The surface this binder covers on TehB, a tellurite resistance methyltransferase, is mostly loops, with a methionine at one end, a polar stretch in the middle and a hydrophobic patch at the other end. The binder is a 90-residue helical miniprotein that makes most of its contacts through helix 5.

Target sequence: MAVDENYFTEKYGLTRTHSEVLYSAGIVKPGKTLDLGCGNGRNSLYLAANGHEVTAWDKNPMSVDNIERIKAAEGIENLHTAVKDLNSLSFDGEYDFILSTVVLMFLEAKTIPGLIANMQRCTKPGGYNLIVAAMDTADYPCTVGFPFAFKSGELSSYYEGWELLKYNEEVGELHRTDENGNRIKLRFATMLARKPA

Starting binder: NDDDNFTESERELAEELIGILVYFGGNQVKVGELIVKYEPKFGDLRRALIRVVRLARKVSPEFRKIFRDSISREELADFLLNIYRNYAYN

A model of the two together, with the target as the first chain:
Amino acid sequence: MAVDENYFTEKYGLTRTHSEVLYSAGIVKPGKTLDLGCGNGRNSLYLAANGHEVTAWDKNPMSVDNIERIKAAEGIENLHTAVKDLNSLSFDGEYDFILSTVVLMFLEAKTIPGLIANMQRCTKPGGYNLIVAAMDTADYPCTVGFPFAFKSGELSSYYEGWELLKYNEEVGELHRTDENGNRIKLRFATMLARKPA
Amino acid sequence: NDDDNFTESERELAEELIGILVYFGGNQVKVGELIVKYEPKFGDLRRALIRVVRLARKVSPEFRKIFRDSISREELADFLLNIYRNYAYN
Repeated sequence: MAVDENYFTEKYGLTRTHSEVLYSAGIVKPGKTLDLGCGNGRNSLYLAANGHEVTAWDKNPMSVDNIERIKAAEGIENLHTAVKDLNSLSFDGEYDFILSTVVLMFLEAKTIPGLIANMQRCTKPGGYNLIVAAMDTADYPCTVGFPFAFKSGELSSYYEGWELLKYNEEVGELHRTDENGNRIKLRFATMLARKPA
Repeated sequence: NDDDNFTESERELAEELIGILVYFGGNQVKVGELIVKYEPKFGDLRRALIRVVRLARKVSPEFRKIFRDSISREELADFLLNIYRNYAYN
């Protein structure tokens, strides 16, 4: 059964499915999917309800329990969760789609190269990676203090040789405000990439 | 410091959080909005949320019934931080 982008927000009060996940779902056919840093399930529940076979990992046990409660209430059987710390993660498998949205900036910077390599290795030929994460750039220095932020061009350099269906480093406006009440602006690296066949 | 000298901001956040999580079905968009509103009033948001959870459990039997003491304050605070992050940085 398929649901629209507002279903889980309206029924369970979840934060909205990320717009780039909605965009990517229109391109990536349902398949074996890994959600790295799934939080309370805003992306995983949507993808599972729209036919993906989802594996979803987050460090927080209550976030995982929230997903399992909704999974049970909806009768969703194609969603599999576990509690995992991405800062110490090594995983195997072959996935059609691996995503990480608004996650990498909260990890230790030293984790990032190995995690991206793991994502790339475990993506099937012709499969996809979706990454959305904060940047620290000269024109929009990141003042938020994230443990990690991409430099200009850094994310795309990890994906040399992949087909970049979408790539930008556009300025985003946070809901969070500065001391003067102005919404904070910084660039976000946004990438939907397909692995060579 | 983990004392019982709660600030006005901590007391206000606890009261509003109880309202959302106990009486309005735990709407996570509203939780995110609330935490963003109070975040500038704290030097360390995670520590503040841990203290707010402790206060909510002290003053609300209904909150304690939903979020039993077997769930650590840190675990619940980190759950609230997941909601905050998805709202604040989306």

All structures and binding changes here are computational predictions, not observations. Each round is compared with the working design, meaning the best so far.

The first round is Asp78Leu, at a helix 5 aspartate that only grazes the target's Asn60. With this change, affinity will probably decrease. Leucine grazes the same residue, so the contacts don't explain the loss.

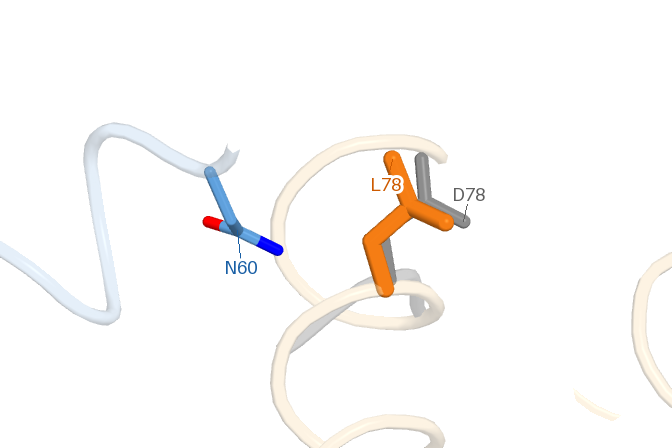
Asp78Leu beside target Asn60, with the old side chain gray, the new one orange and the target blue. In every panel, a dashed line is a polar contact in that particular model; the text counts only contacts that most of the models share.

Next come Val36Leu, Glu39Asp, Phe67Val and Tyr87Gln together. The first two positions meet the target's Arg176, while the others rest on its Met62 and His175, respectively. One would expect this variant to bind about as tightly as the working design. Asp39 keeps the salt bridge to Arg176, Leu36 moves to His175, Val67 leaves Met62, and Gln87 makes only light contact. New polar contacts elsewhere may offset the losses.

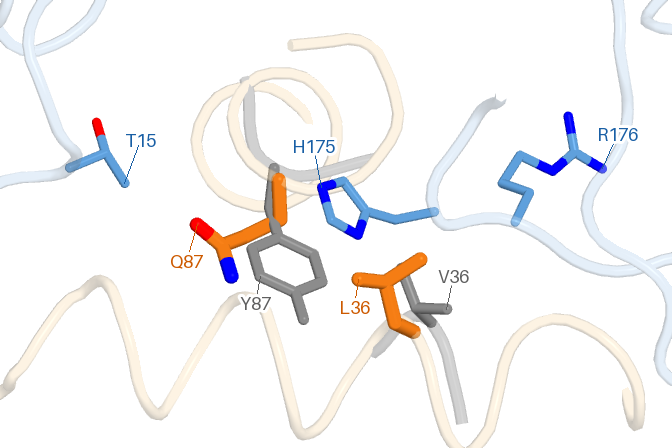
Val36Leu and Tyr87Gln with target Thr15, His175 and Arg176.

Asn82Ser shortens a helix 5 side chain that hydrogen bonds to the target's Asp58 and Ser63. The variant is expected to fall short of the working design. Serine keeps Ser63 but trades Asp58 for target Asn40, and hydrogen bonds elsewhere on the helix disappear, suggesting that asparagine's reach helps seat it.

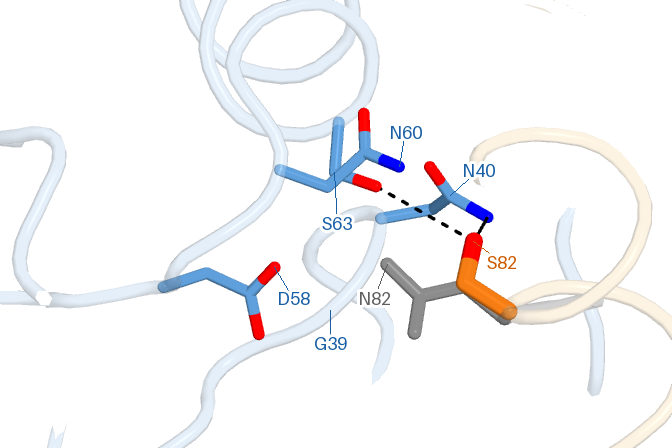
Asn82Ser among target Asn40, Asp58 and Ser63.

Arg85Gln, a turn further along, replaces an arginine lying against the target's Phe106. If it is made, the binder is predicted to bind worse. Glutamine still touches the ring, but binder Asn82 loses its hydrogen bonds. Positive charge may matter here, since cations interact favorably with aromatic rings.

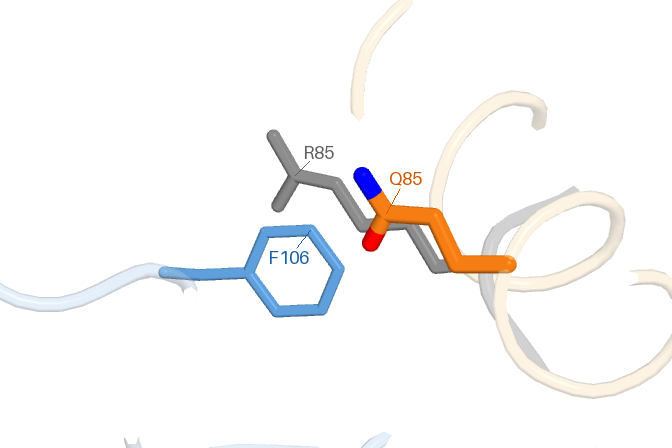
Arg85Gln beside target Phe106.

In helix 2, Gln28Trp replaces a glutamine that sits against the target's Leu14, hydrogen bonds to its Asn40 and pairs backbones with its Gly13. Affinity will probably drop sharply. Tryptophan retains Gly13 and Leu14 but loses Asn40, and helix 5 gives up bonds to target Asn60 and Arg42. The bulky ring seems to fit poorly where a slim amide sat.

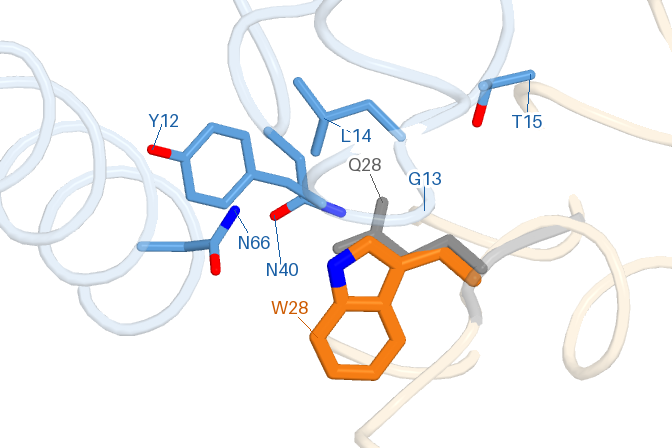
Gln28Trp with target Gly13, Leu14 and Asn40.

Asn27Thr alters the adjoining binder loop, where asparagine just brushes the target's Gly13. One would expect this variant to bind much more weakly. Threonine actually sits more snugly on Gly13, so contacts offer no explanation. Perhaps the loop needs a backbone shape that asparagine adopts more easily.

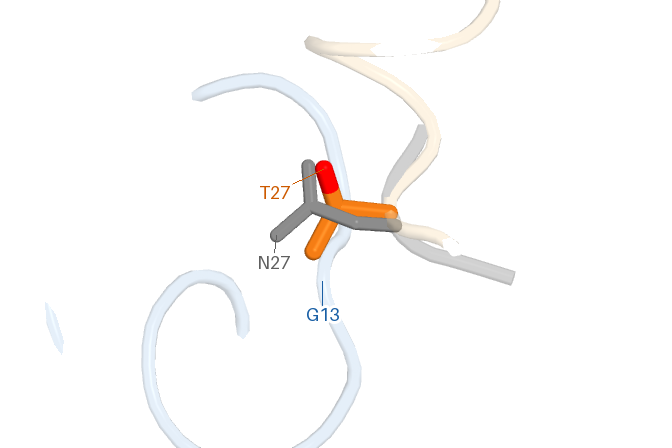
Asn27Thr beside target Gly13.

Arg85Lys returns to the arginine on the target's Phe106. Given this change, the variant is expected to roughly equal the working design. Lysine holds the same contact, which, set against the glutamine result, supports a role for charge. Ties aren't carried forward, so the starting sequence stays.

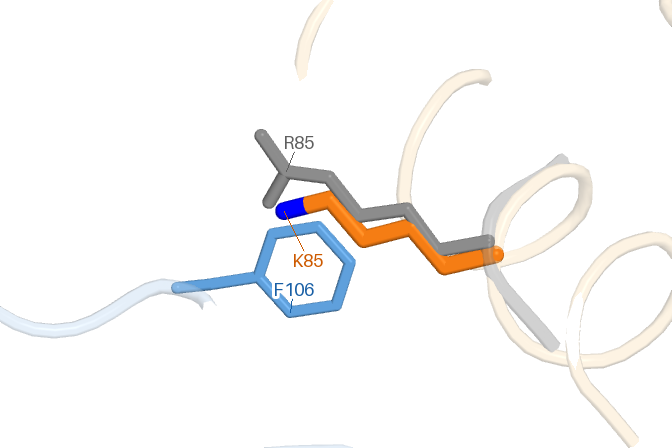
Arg85Lys beside target Phe106.

Leu76Val trims a helix 5 leucine resting on the target's Met62. With it, the binder is predicted to bind better, and Val76 enters the working design. Valine touches the same methionine. The smaller side chain may fit more comfortably, though no new contact accounts for the gain.

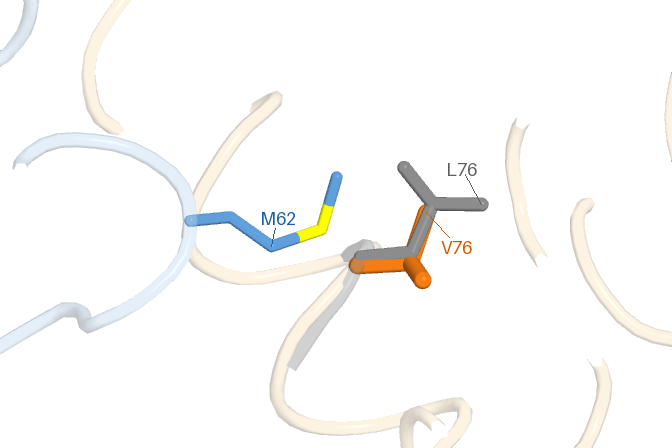
Leu76Val beside target Met62.

The next round combines Val29Leu, Lys41Pro, Tyr84Leu and Tyr89Phe. Of the old residues, only Tyr89 is well engaged, lying in the hydrophobic patch around the target's Phe106 and Phe146 and hydrogen bonding to its Arg176. Affinity will probably stay about the same. Phe89 loses that bond and settles against target Val102, Leu174 and Phe188, while Leu29 meets target Thr9 and Thr15. Pro41 and Leu84 make no lasting contact. An aromatic ring at 89 may be enough, though the other changes could be compensating.

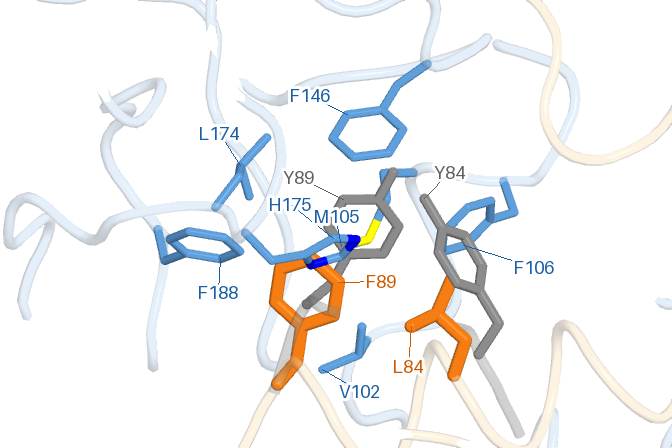
Tyr89Phe and Tyr84Leu with target Val102, Phe106, Phe146, Leu174 and Phe188.

Ile83Gln changes a helix 5 isoleucine that only skims the target's Thr15 and Asn40. One would expect far weaker binding than with the working design. The variant can't be placed reliably on the target, so there are no new contacts to interpret. Isoleucine may be supporting the binder's own fold.

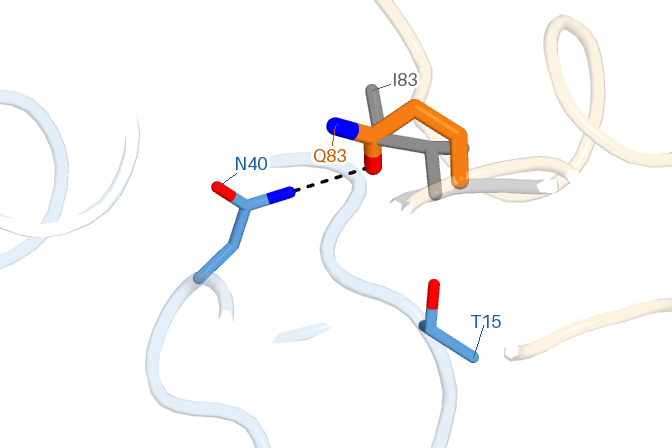
The site of Ile83Gln, near target Thr15 and Asn40.

Asn86Asp alters a helix 5 residue that touches the target's Thr15 and hydrogen bonds to its Arg42. The variant is expected to surpass the working design, and Asp86 is kept alongside Val76. Aspartate forms a salt bridge with Arg42 and a hydrogen bond with Thr15. Adding a complementary charge in nearly the same shape likely outweighs the loss of binder Gln28's bond to target Asn40.

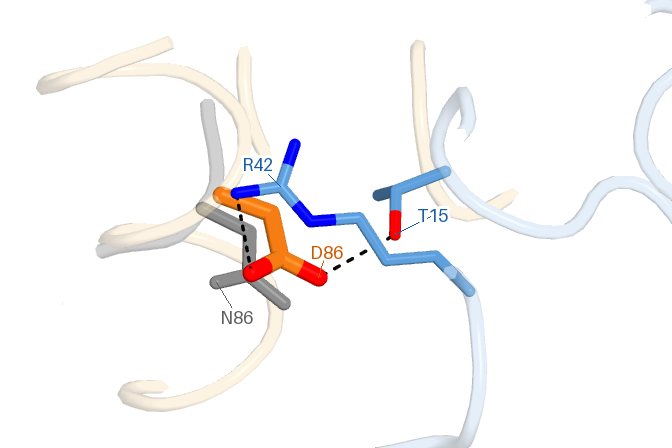
Asn86Asp with target Thr15 and Arg42.

Arg85Ile puts a branched hydrophobic residue in place of the arginine on the target's Phe106. If this is done, the binder is predicted to bind far worse. Isoleucine contacts target Val102, Phe146 and Phe188 instead, and the binder shifts, breaking the salt bridge from its Glu39 to target Arg176. A long cationic side chain may help keep the helix in register.

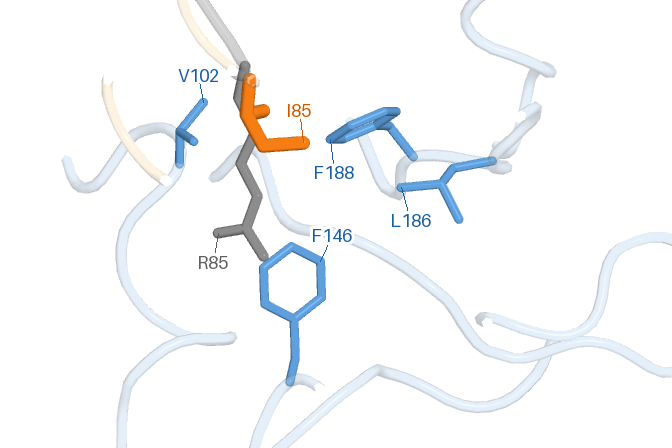
Arg85Ile with target Val102, Phe146 and Phe188, the old binder overlaid on the new pose.

At the binder's C-terminus, Asn90His replaces a residue hydrogen bonded to the target's Arg42. Affinity will probably stay put. Histidine bonds instead to target His18, Glu173 and His175, but extra contacts at a potentially mobile chain end may be worth little.

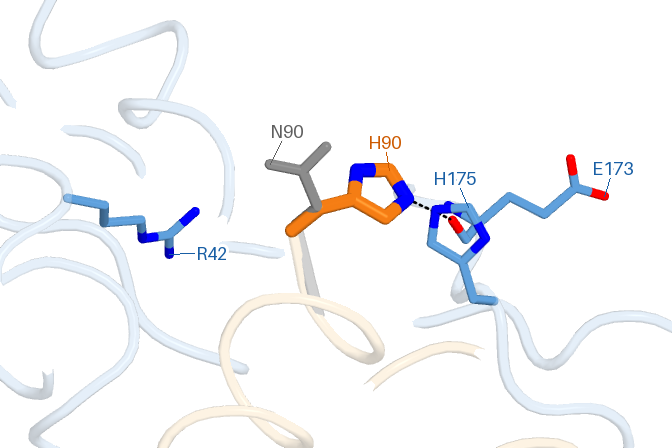
Asn90His with target Arg42, Glu173 and His175.

Asp86Leu swaps the aspartate that engages the target's Thr15 and Arg42. One would expect this variant to bind much more weakly. Leucine still touches Thr15 but can supply neither the hydrogen bond nor the salt bridge. The predicted order of aspartate, then asparagine, then leucine fits a site that wants a polar partner for Arg42, ideally a charged one.

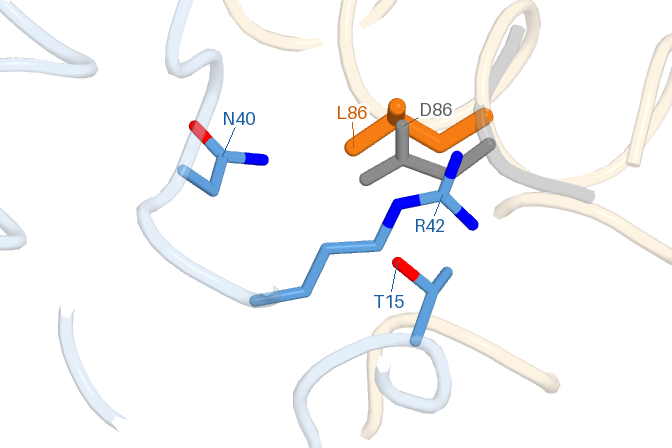
Asp86Leu with target Thr15, Asn40 and Arg42.

Glu39Gln neutralizes the helix 2 glutamate paired with the target's Arg176. Given this change, the variant is expected to bind about as well as the working design. Glutamine lies against Arg176 and hydrogen bonds to it, apparently an adequate substitute for this salt bridge.

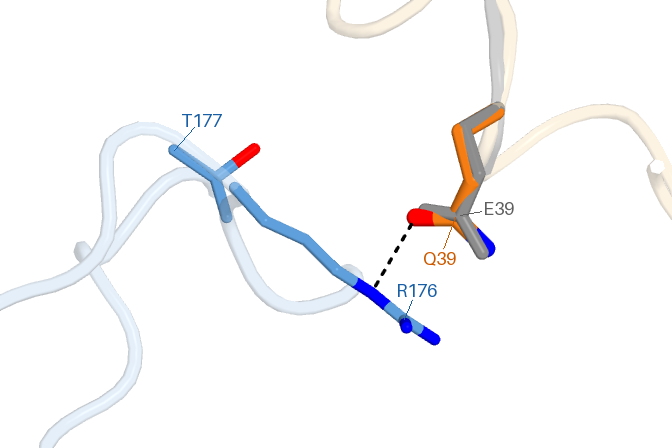
Glu39Gln with target Arg176 and Thr177.

Phe79Tyr, Tyr84Met, Tyr87Asn and Tyr89Ser all fall in helix 5. Phe79 lies across the target's Asn40, Met62 and Ser63, Tyr84 brushes its Arg176, Tyr87 rests on its His175, and Tyr89 fills the hydrophobic patch. With all four, the binder is predicted to bind far worse. Tyr79 keeps the same neighbors, Met84 has no stable contact, and Asn87 leaves His175 for target Thr15. Ser89 bonds to target Arg42 but retains only Val102 of the patch. Losing that ring is a plausible cause, though this round doesn't isolate it.

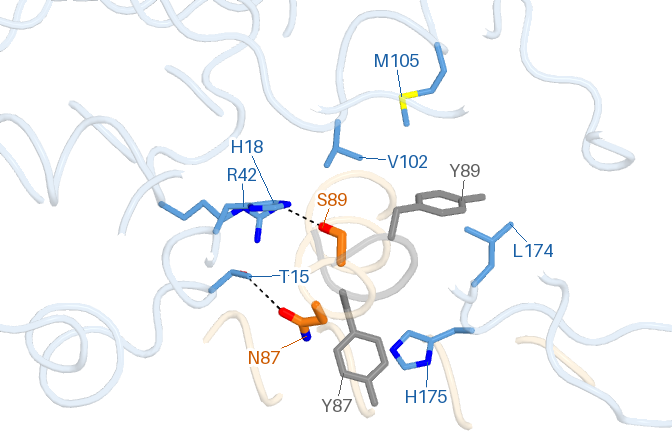
Tyr89Ser and Tyr87Asn with target Thr15, Arg42, Val102 and His175.

Phe79Arg changes only the ring lying across the target's Asn40, Met62 and Ser63. Affinity will probably fall steeply. No trustworthy bound arrangement emerges, but burying a charge against the methionine would presumably be costly.

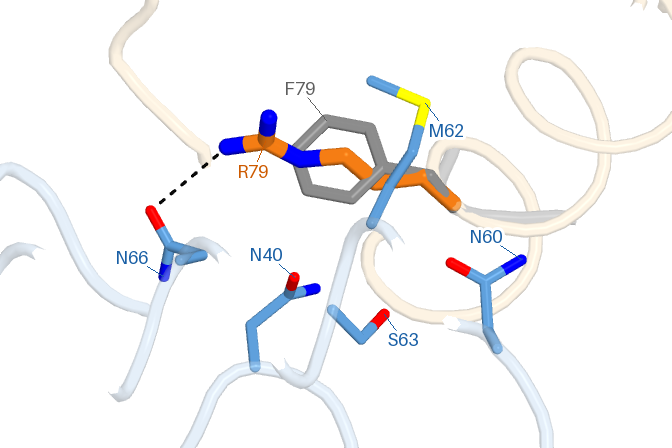
The site of Phe79Arg, near target Asn40, Met62 and Ser63.

Another round combines Leu21Tyr, Phe67Ile, Arg68Pro and Glu75Ile. Leu21 in helix 1 and Arg68 in a loop have no steady partner on TehB. Phe67 touches the target's Met62, and Glu75 lies on its Pro61 and Met62, with hydrogen bonds to Asn60 and the Met62 backbone. One would expect this variant to bind more tightly, and all four changes are kept. Both isoleucines touch Met62, Ile75 retains Pro61 and its own backbone bond to Asn60, and binder Phe79 now reaches target Asn66. Tyr21 and Pro68 remain off the interface. A more hydrophobic rim around Met62 or a stiffer loop could be responsible, but no single change can take the credit.

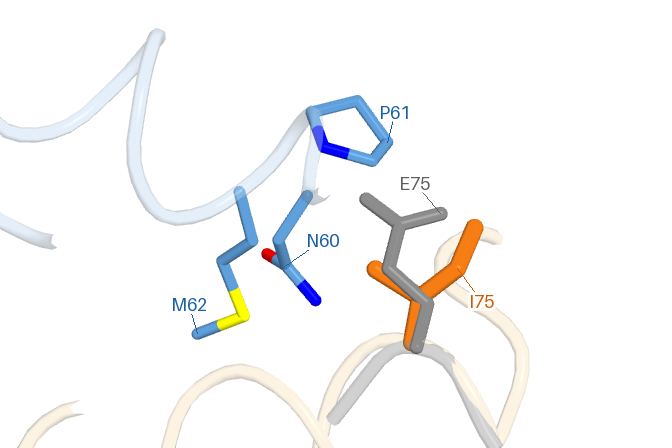
Glu75Ile with target Asn60, Pro61 and Met62.

The best design overall carries Leu21Tyr, Phe67Ile, Arg68Pro, Glu75Ile, Leu76Val and Asn86Asp. It is predicted to bind far better than the start, with a confidently modelled interface.

Final binder: NDDDNFTESERELAEELIGIYVYFGGNQVKVGELIVKYEPKFGDLRRALIRVVRLARKVSPEFRKIIPDSISREIVADFLLNIYRDYAYN

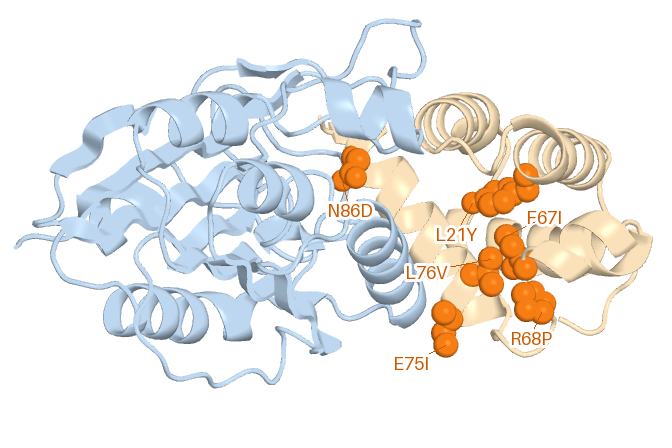
The final complex, with TehB pale blue, the binder pale orange and side chains that differ from the start as orange spheres.

For this target, the predictions favor a hydrophobic cluster around its Met62, built from binder positions 67, 71, 75, 76 and 79, with valine over leucine at 76 and a ring at 79. In the polar middle they favor binder Gln28 against target Leu14 and Asn40, Asn82 bridging target Asp58 and Ser63, and aspartate at 86 facing target Arg42. At the far end they favor arginine or lysine at 85 beside target Phe106 and, less certainly, an aromatic residue at 89 in the hydrophobic patch. Either glutamate or glutamine at 39 suits target Arg176.

On the binder, they argue against tryptophan at 28, arginine at 79, serine at 82, and aliphatic side chains at 85 or 86. They also favor leaving Asn27, Asp78 and Ile83 alone: these hardly touch the target, yet the replacement tried at each lowers predicted binding.